The target was Cullin, an E3 ubiquitin ligase subunit, from Mycobacteriaceae.

Target sequence: MCGRWSIATTAFVGMAQLRQVLDLADDGAESPQETRLRLLLTSAGMRPSHTQIEVFDHGHRVGRIDMGWPEWKVGVQYDGIQHWTDPTQRTRDIEQNAEYEGLGWRMVHVGADLLRYRQGTVVARTRDALHAAGAPYY

Starting minibinder: SEKQSLDVNTDVFEGLAEVLERLIHDKDKKKKLRIFDLIHSIASNLFNNLVKLVDFKDKKAVKKILKALKKAKNPKQLKKAVKMIVKQLKIAAQ

Predicted structure:
């Protein structure tokens, strides 16, 4: 890119290069899918304001949301394969999500298929949750 | 904004550090070297550009980072350098 190099341009180039690294490093094992998800949202203009968000209810820890916007109570969670294949883990996850929603959180759940094949859906659902929560336009 | 751009740059280096962490334990020596070389080139080029653009408060830390990048020969050493970059970007962004 001839001419103007900036912090914003470096960020844009860096995101593309990180995506290339993630693609090259993907060996079919559990990869950093949370990082891919955050990169997707950031590329769509919806950079999560926080990651690893601790949620409390009357002083008791409810859990940790992967990424989101605590200021609007919108969370985005990557659900790994064990969420779908372990009935005990699935029950715990359902109970935890109900607690988040009882506290006013709007949660977007993203699995491997959505992240791989339905990225537009992930973006649309996250944008809709932010709009419903009253967040400024994303 | 400059803060938003610094935050995104920080996210990029954090993601590179995450890949390097996984790479430390990768048994595929050829793949490990290939990905290490790519990340080393990316991290070095991005940071060199940022040094020209960002007023980093700790000039000693910047020199230490540049030296660490030059010396890094494996994913563990490169990860250390990348983590130093993350720290300085966070300071620069507040």
């Amino acid at each position: 890119m001839c001419g103007r190099w900036s912090i914003a341009t470096t960020a844009f180039v860096g995101m593309a290069q990180l995506r290339q690294v993630l693609d090259l490093a993907d060996d079919g094992a559990e990869s950093p899918q949370e990082t891919r998800l955050r990169l997707l949202l950031t590329s769509a203009g919806m950079r999560p304001s926080h990651t690893q968000i601790e949620v409390f209810d009357h002083g008791h820890r409810v859990g940790r949301i992967d990424m989101g916007w605590p200021e609007w109570k919108v969370g985005v969670q990557y659900d790994g394969i064990q969420h779908w294949t372990d009935p005990t883990q699935r029950t715990r996850d359902i109970e935890q999500n109900a607690e988040y929603e009882g506290l006013g959180w709007r949660m977007v759940h993203v699995g491997a298929d959505l992240l791989r094949y339905r990225q537009g859906t992930v973006v649309a659902r996250t944008r809709d949750a932010l709009h419903a929560a009253g967040a400024p336009y994303y | 904004s400059e803060k938003q751009s610094l935050d995104v740059n920080t996210d990029v280096f954090e993601g590179l550090a995450e890949v390097l962490e996984r790479l430390i334990h990768d048994k595929d020596k050829k793949k490990k070297l290939r990905i290490f070389d790519l990340i080393h080139s990316i991290a070095s080029n991005l940071f060199n550009n940022l040094v020209k653009l960002v007023d980093f408060k700790d000039k000693k830390a910047v020199k230490k980072i540049l030296k660490a990048l030059k010396k890094a020969k494996n994913p563990k050493q490169l990860k250390k350098a990348v983590k130093m970059i993350v720290k300085q970007l966070k300071i620069a962004a507040q």

All structures and binding effects here came from a prediction model, so they are plausible guesses rather than measurements.

The first variant, with L6F, R22Q, L50V and L53V, came out level with the starting design in the prediction, so the start remained the baseline. In the binder's first helix, Phe6 still lay against target Ile7, while Gln22 only grazed target Ser31 and Pro32. In the second helix, Val50 stayed on target Thr10, but the shorter Val53 no longer reached target Ile7. These contacts seemed to tolerate some trimming.

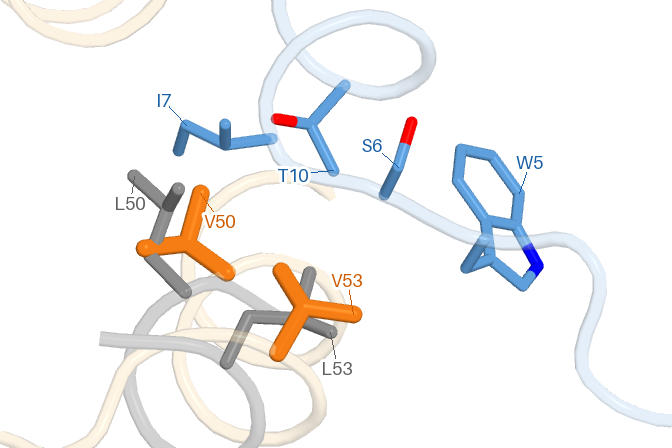
L53V and L50V near target Trp5, Ser6, Ile7 and Thr10, with old side chains in gray, new ones in orange and target residues in blue. The close-ups each come from a single predicted structure, whose polar contacts are dashed; some don't hold up in repeat predictions, and the text doesn't count them.

R22M, I39L and I42M left predicted affinity about the same. Binder Met22 and Leu39 kept the contacts with target Pro32 and Val21, respectively, and Met42 touched target Val21 as well as Gln17. The two second-helix edits preserved hydrophobic character, which probably made them easy to accommodate.

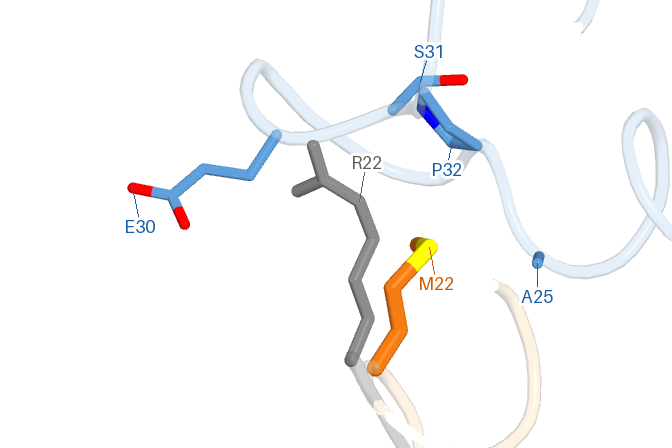
R22M beside target Ala25, Glu30, Ser31 and Pro32.

With E2K, G15T and I42S, the predicted effect was negative. Binder Lys2 stayed on target Ile7, and Thr15 and Ser42 made new hydrogen bonds to target Arg38 and Gln17. However, binder Glu18 lost its hydrogen bond to target Thr35, which Thr15 now touched. Crowding at position 15 or the loss of isoleucine's nonpolar surface may have outweighed the new bonds.

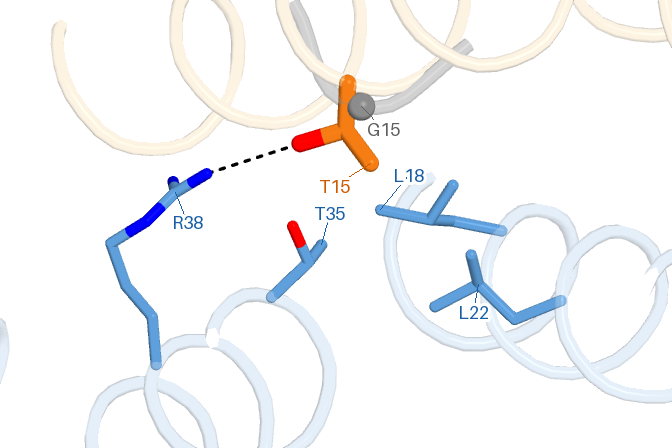
G15T among target Leu18, Leu22, Thr35 and Arg38.

D11G with I42P came out far behind in the prediction. Binder Asp11 had formed salt bridges with target Arg38 and Arg47, and Ile42 had rested on target Gln17. The variant could not be placed reliably, so its contacts were unknown. Glycine removes the charge and proline tends to break a helix, so either could have been responsible.

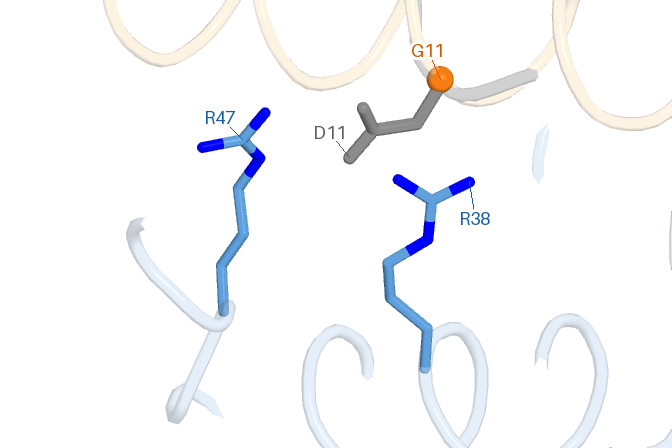
D11G near target Arg38 and Arg47, with the variant overlaid on the baseline pose.

Predicted affinity decreased sharply with L16G and I39V, and the model found no convincing arrangement for the complex. Binder Leu16 had covered target Leu18 and Val21, with Ile39 meeting the same valine from the second helix. Shrinking both probably stripped the cover from this hydrophobic patch, and glycine may also have loosened the first helix.

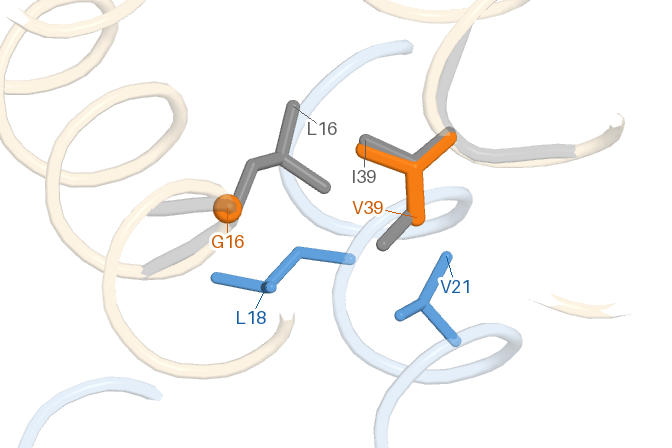
L16G and I39V opposite target Leu18 and Val21, with the variant overlaid on the baseline pose.

The variant carrying V19I, L46M and L50F fell behind in the prediction. Binder Ile19 reached target Leu22 in addition to Val21, and Met46 and Phe50 kept the contacts that the leucines had made around target Thr10. Binder Asn49 lost touch with target Trp5, but the contacts offered no clear explanation.

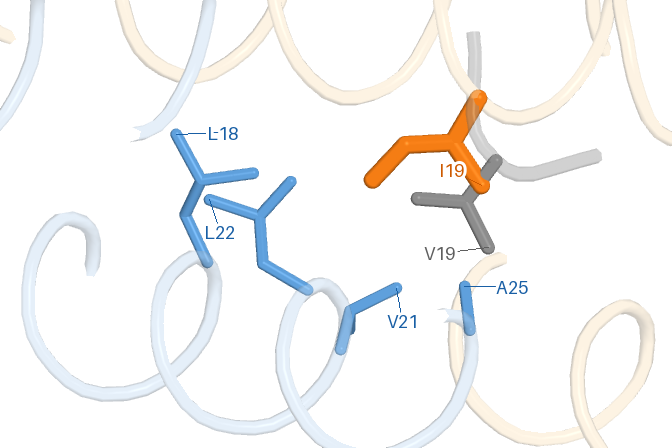
V19I near target Leu18, Val21, Leu22 and Ala25.

Together, V8E, R22K, L46Y and L53K had a strongly negative predicted effect, and no dependable pose emerged. Binder Val8 had sat among target Ala11, Met15 and Thr42, a largely nonpolar spot where burying a carboxylate should be costly. That was one plausible cause, though the variant also replaced two leucines that had covered the target between Trp5 and Gly14.

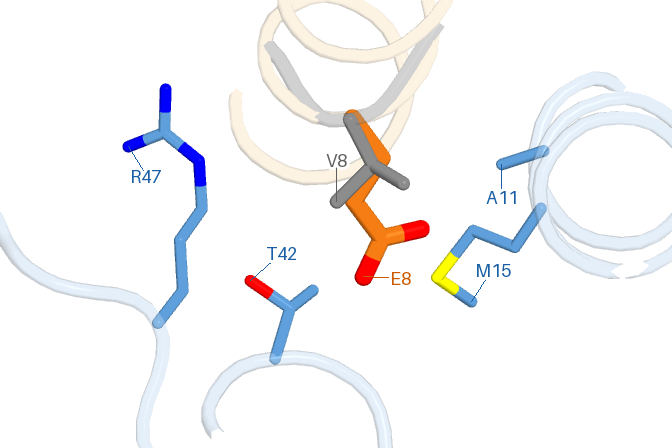
V8E near target Ala11, Met15, Thr42 and Arg47, with the variant overlaid on the baseline pose.

V12N and R22T greatly decreased predicted affinity. Binder Asn12 took valine's place against target Gly14 and Met15 and hydrogen-bonded to the backbone of target Ala11, while Thr22 stayed on target Pro32. Nearby, binder Asp7 and Asp11 lost their interactions with target Arg47, and Val8 left target Thr42. A polar amide in this close nonpolar contact may have disturbed the seating of the helix.

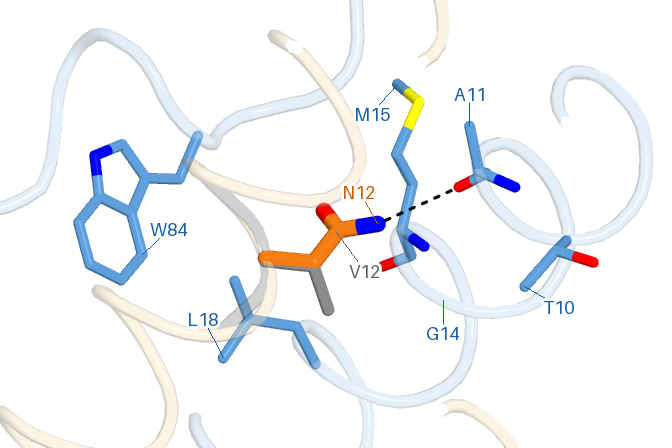
V12N near target Ala11, Gly14, Met15 and Leu18, with the old binder overlaid on the new pose.

For E18R, R22S and V54K, the predicted effect was roughly neutral. Binder Glu18 had hydrogen-bonded to target Thr35, whereas Arg18 put a positive charge near target Arg38. Ser22 had no lasting contact, and Lys54 still touched target Ile7, now joined by binder Leu50. The contacts did not show why the like charges were tolerated.

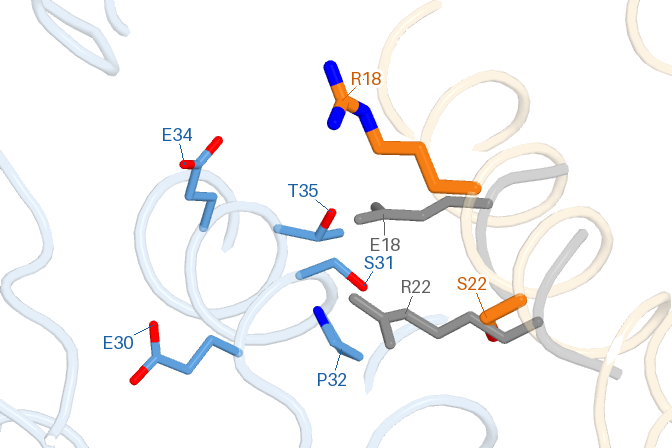
E18R and R22S near target Ser31, Pro32, Glu34 and Thr35.

D7L, L20N and D26E came out ahead in the prediction, and this variant became the baseline. Binder Asp7 had touched target Arg47 without forming a salt bridge, and Leu7 kept that contact, perhaps suiting the arginine's aliphatic stem better. Binder Leu38 also gained a contact with target Gln20. Positions 20 and 26 had no steady target contact before or after, though they could have contributed indirectly.

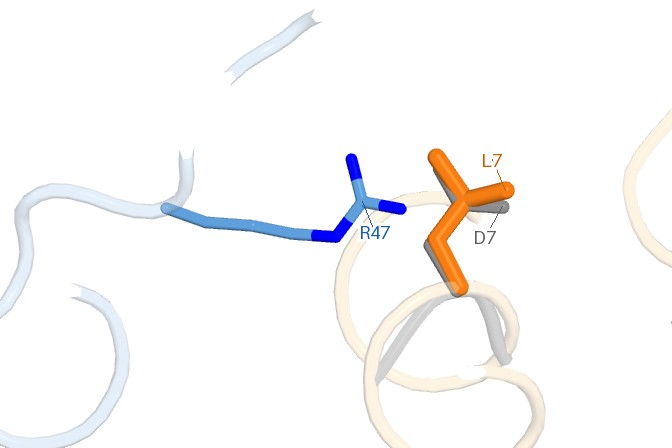
D7L beside target Arg47.

On that new baseline, S5A, L7E, D11V and R22K caused a large decrease in predicted affinity. Binder Val11 exchanged aspartate's salt bridge with target Arg47 for nonpolar contacts with target Leu39, Thr42 and Arg47. Ala5 and Glu7 kept the earlier contacts, and Lys22 hydrogen-bonded to target Ser31. Binder Glu14 and Glu18 gained salt bridges, but binder Lys90 lay near the like-charged Arg47 and binder Arg34 left target Leu24. This mixed picture did not account for so large a drop.

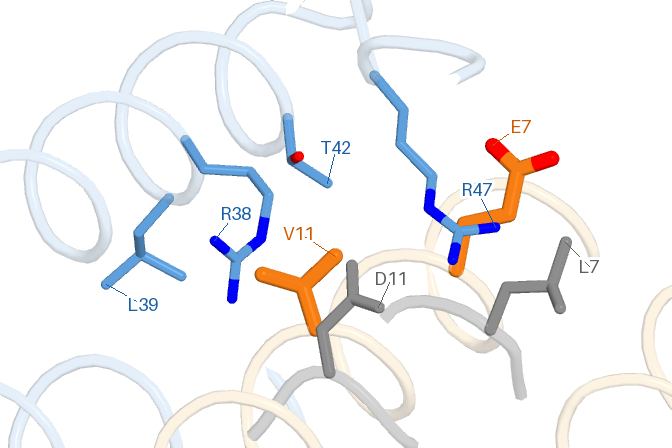
D11V and L7E near target Arg38, Leu39, Thr42 and Arg47.

The combination of L7F, I35V, L46F and L53F landed far behind in the prediction. Binder Phe7 and Val35 retained their target neighbours, and Phe46 spread from target Thr10 and Gly14 onto Val13 and Gln17. Phe53 kept target Trp5 but lost Ser6 and Ile7. The rigid rings may have fitted less well than the leucines, even where they touched more residues.

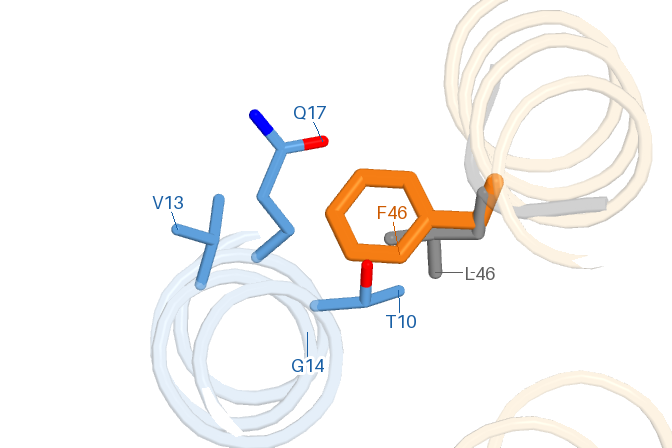
L46F against target Thr10, Val13, Gly14 and Gln17.

With N9L, T10I, D11T and H25Y, predicted affinity increased, and all four edits were carried forward. Binder Leu9 gave up a hydrogen bond to the backbone of target Ile7 but stayed on target Thr10 and Ala11. Binder Ile10 only brushed target Arg47, and Tyr25 made no steady contact. Binder Thr11 lost the salt bridge to target Arg47, instead nestling against target Arg38, Leu39 and Thr42 and hydrogen-bonding to that threonine.

Around it, binder Glu14 and Glu18 paired with target Arg47 and Arg38, and Gln4 bonded to the backbone of target Thr42. The same salt bridges had appeared with Val11, so they were not sufficient alone. Threonine's mix of methyl and hydroxyl may have suited this partly polar site, although no edit was isolated.

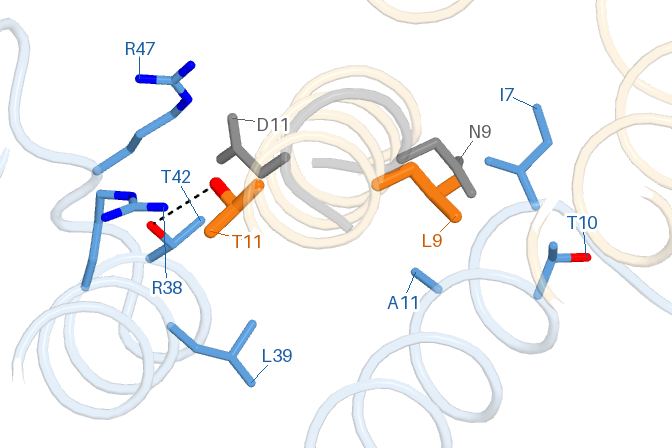
D11T and N9L near target Ile7, Thr10, Ala11, Arg38, Leu39, Thr42 and Arg47.

L7D and L53K had a negative predicted effect. Binder Asp7 still touched target Arg47, while Lys53 kept target Trp5 and Ile7 but lost Ser6. New contacts with target Gly3 did not make up the difference. The result fitted a preference for leucine at position 7, but the charge at 53 could also have mattered.

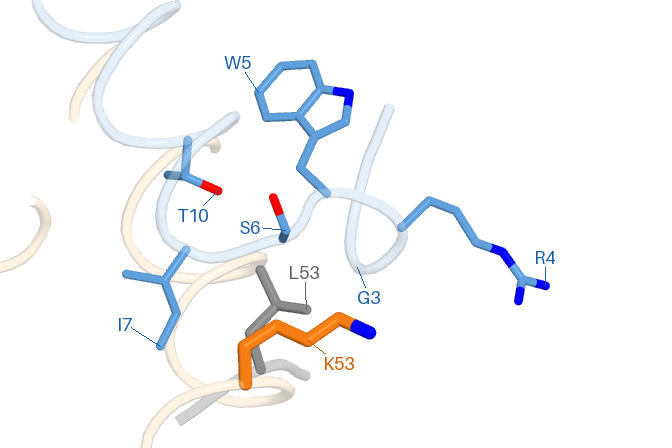
L53K near target Gly3, Trp5, Ser6 and Ile7.

I10T and E14D put the design far behind in the prediction. Binder Glu14 had formed a salt bridge with target Arg47, but neither Asp14 nor binder Thr10 held a target contact. The pose shifted, and binder Gln4, Leu7 and Thr11 lost interactions with target Thr42, Arg47 and Arg38, respectively. Aspartate has the same charge as glutamate but was probably too short to reach.

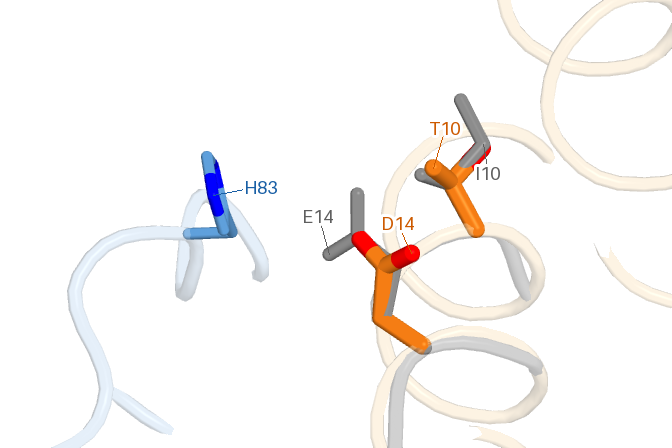
E14D and I10T with target His83, with the old binder overlaid on the new pose.

The predicted effect of V8T, G15S and K31R was strongly negative. Binder Thr8 contacted target Ala11 and Met15 but not Thr42, Ser15 hydrogen-bonded to target Arg38, and Arg31 bonded to the backbone of target Ala25. As with G15T, extra hydrogen bonds accompanied a poorer result. A hydroxyl in Val8's nonpolar site and added bulk at Gly15 were both plausible costs.

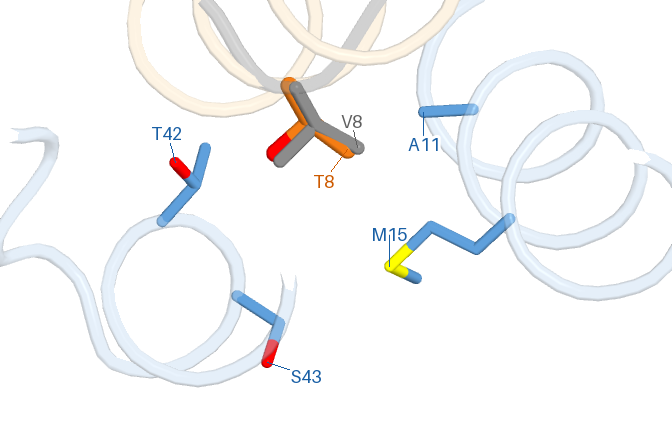
V8T among target Ala11, Met15, Thr42 and Ser43.

F36K and N49P increased predicted affinity and joined the baseline. Both lay in the binder's second helix, where position 36 had no steady target contact in either form. Asn49 had skimmed target Trp5 and Thr10, and Pro49 skimmed only Thr10, against which binder Leu46 now settled. Proline might have adjusted the local helix shape, but the contacts explained little of the gain.

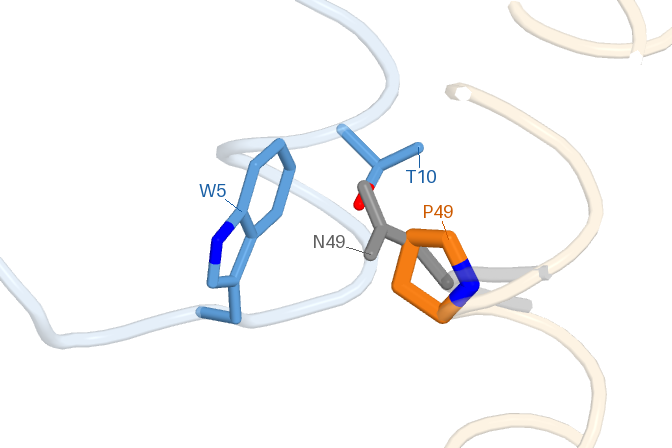
N49P near target Trp5 and Thr10.

Q4N, T11D and V19T came out far behind that baseline in the prediction. The shorter binder Asn4 lost glutamine's hydrogen bonds to the backbone of target Thr42 and Ser43, and Thr19 put a polar group by target Val21. Asp11 bridged to target Arg38 and Arg47, but gave up threonine's fit against target Leu39 and Thr42, while binder Glu14 and Glu18 lost their salt bridges. Aspartate may have competed with them for the same arginines.

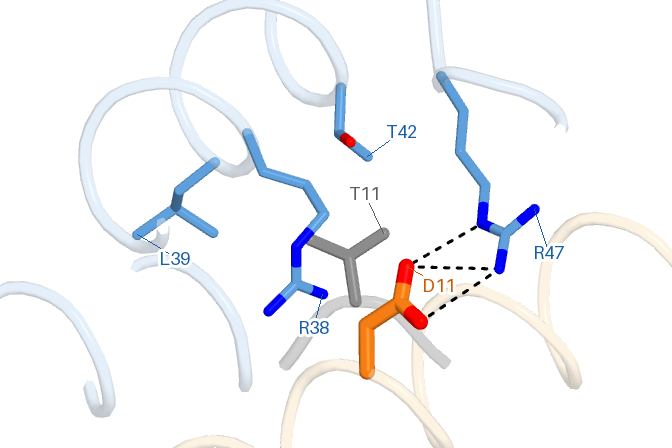
T11D among target Arg38, Leu39, Thr42 and Arg47.

Predicted affinity decreased steeply with L6M, V12A and E18D. Binder Met6 stayed on target Ile7, but Ala12 lost target Met15, and Asp18 reached neither target Thr35 nor Arg38. Binder Gln4 also lost its bond to target Thr42. Lost reach at position 12, position 18 or both was the likely cause.

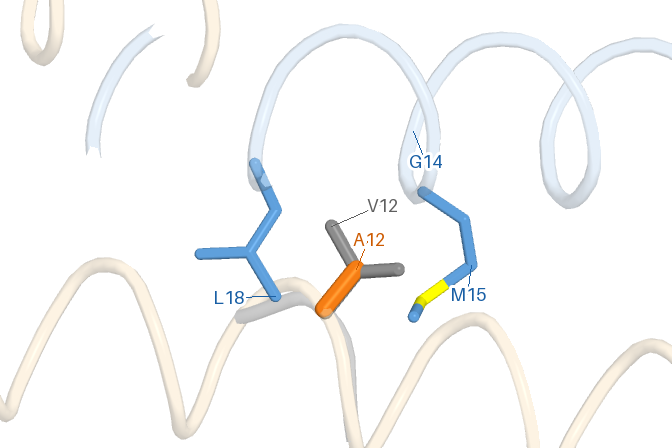
V12A near target Gly14, Met15 and Leu18, with the old binder overlaid on the new pose.

The best design overall carried D7L, N9L, T10I, D11T, L20N, H25Y, D26E, F36K and N49P. It came out far ahead of the start in the prediction, with a confidently modelled interface.

Final sequence: SEKQSLLVLITVFEGLAEVNERLIYEKDKKKKLRIKDLIHSIASNLFNPLVKLVDFKDKKAVKKILKALKKAKNPKQLKKAVKMIVKQLKIAAQ

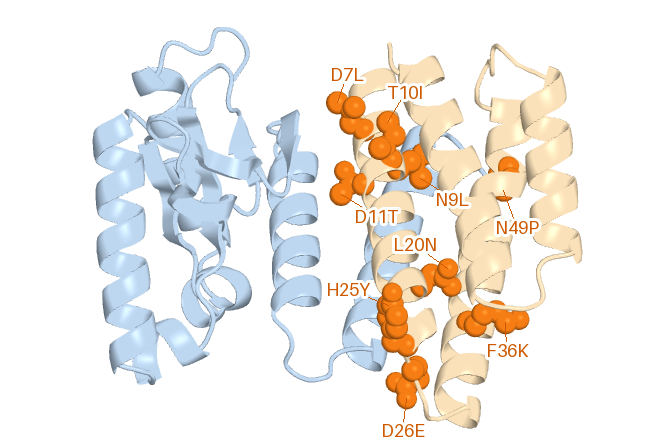
The final complex, with the target in pale blue, the binder in pale orange and side chains that differ from the start as orange spheres.

For this target, the predictions favored an aliphatic binder face: Val8 and Val12 around target Met15, Leu16, Val19 and Ile39 around target Val21, and Leu46 and Leu53 toward the target's N-terminus. Beside it, they favored binder Thr11 against target Leu39 and Thr42, Leu7 on target Arg47, and long polar side chains, with Gln4 reaching the target backbone and Glu14 and Glu18 reaching target Arg47 and Arg38. Binder position 22 appeared permissive.

They disfavored variants with polar residues at binder positions 8 or 12, shorter side chains at 4, 12, 14, 16 or 18, serine or threonine in place of Gly15, a return to aspartate at 11, or several aromatic rings replacing interface leucines. Because the edits always came in groups, each of these preferences remained an inference.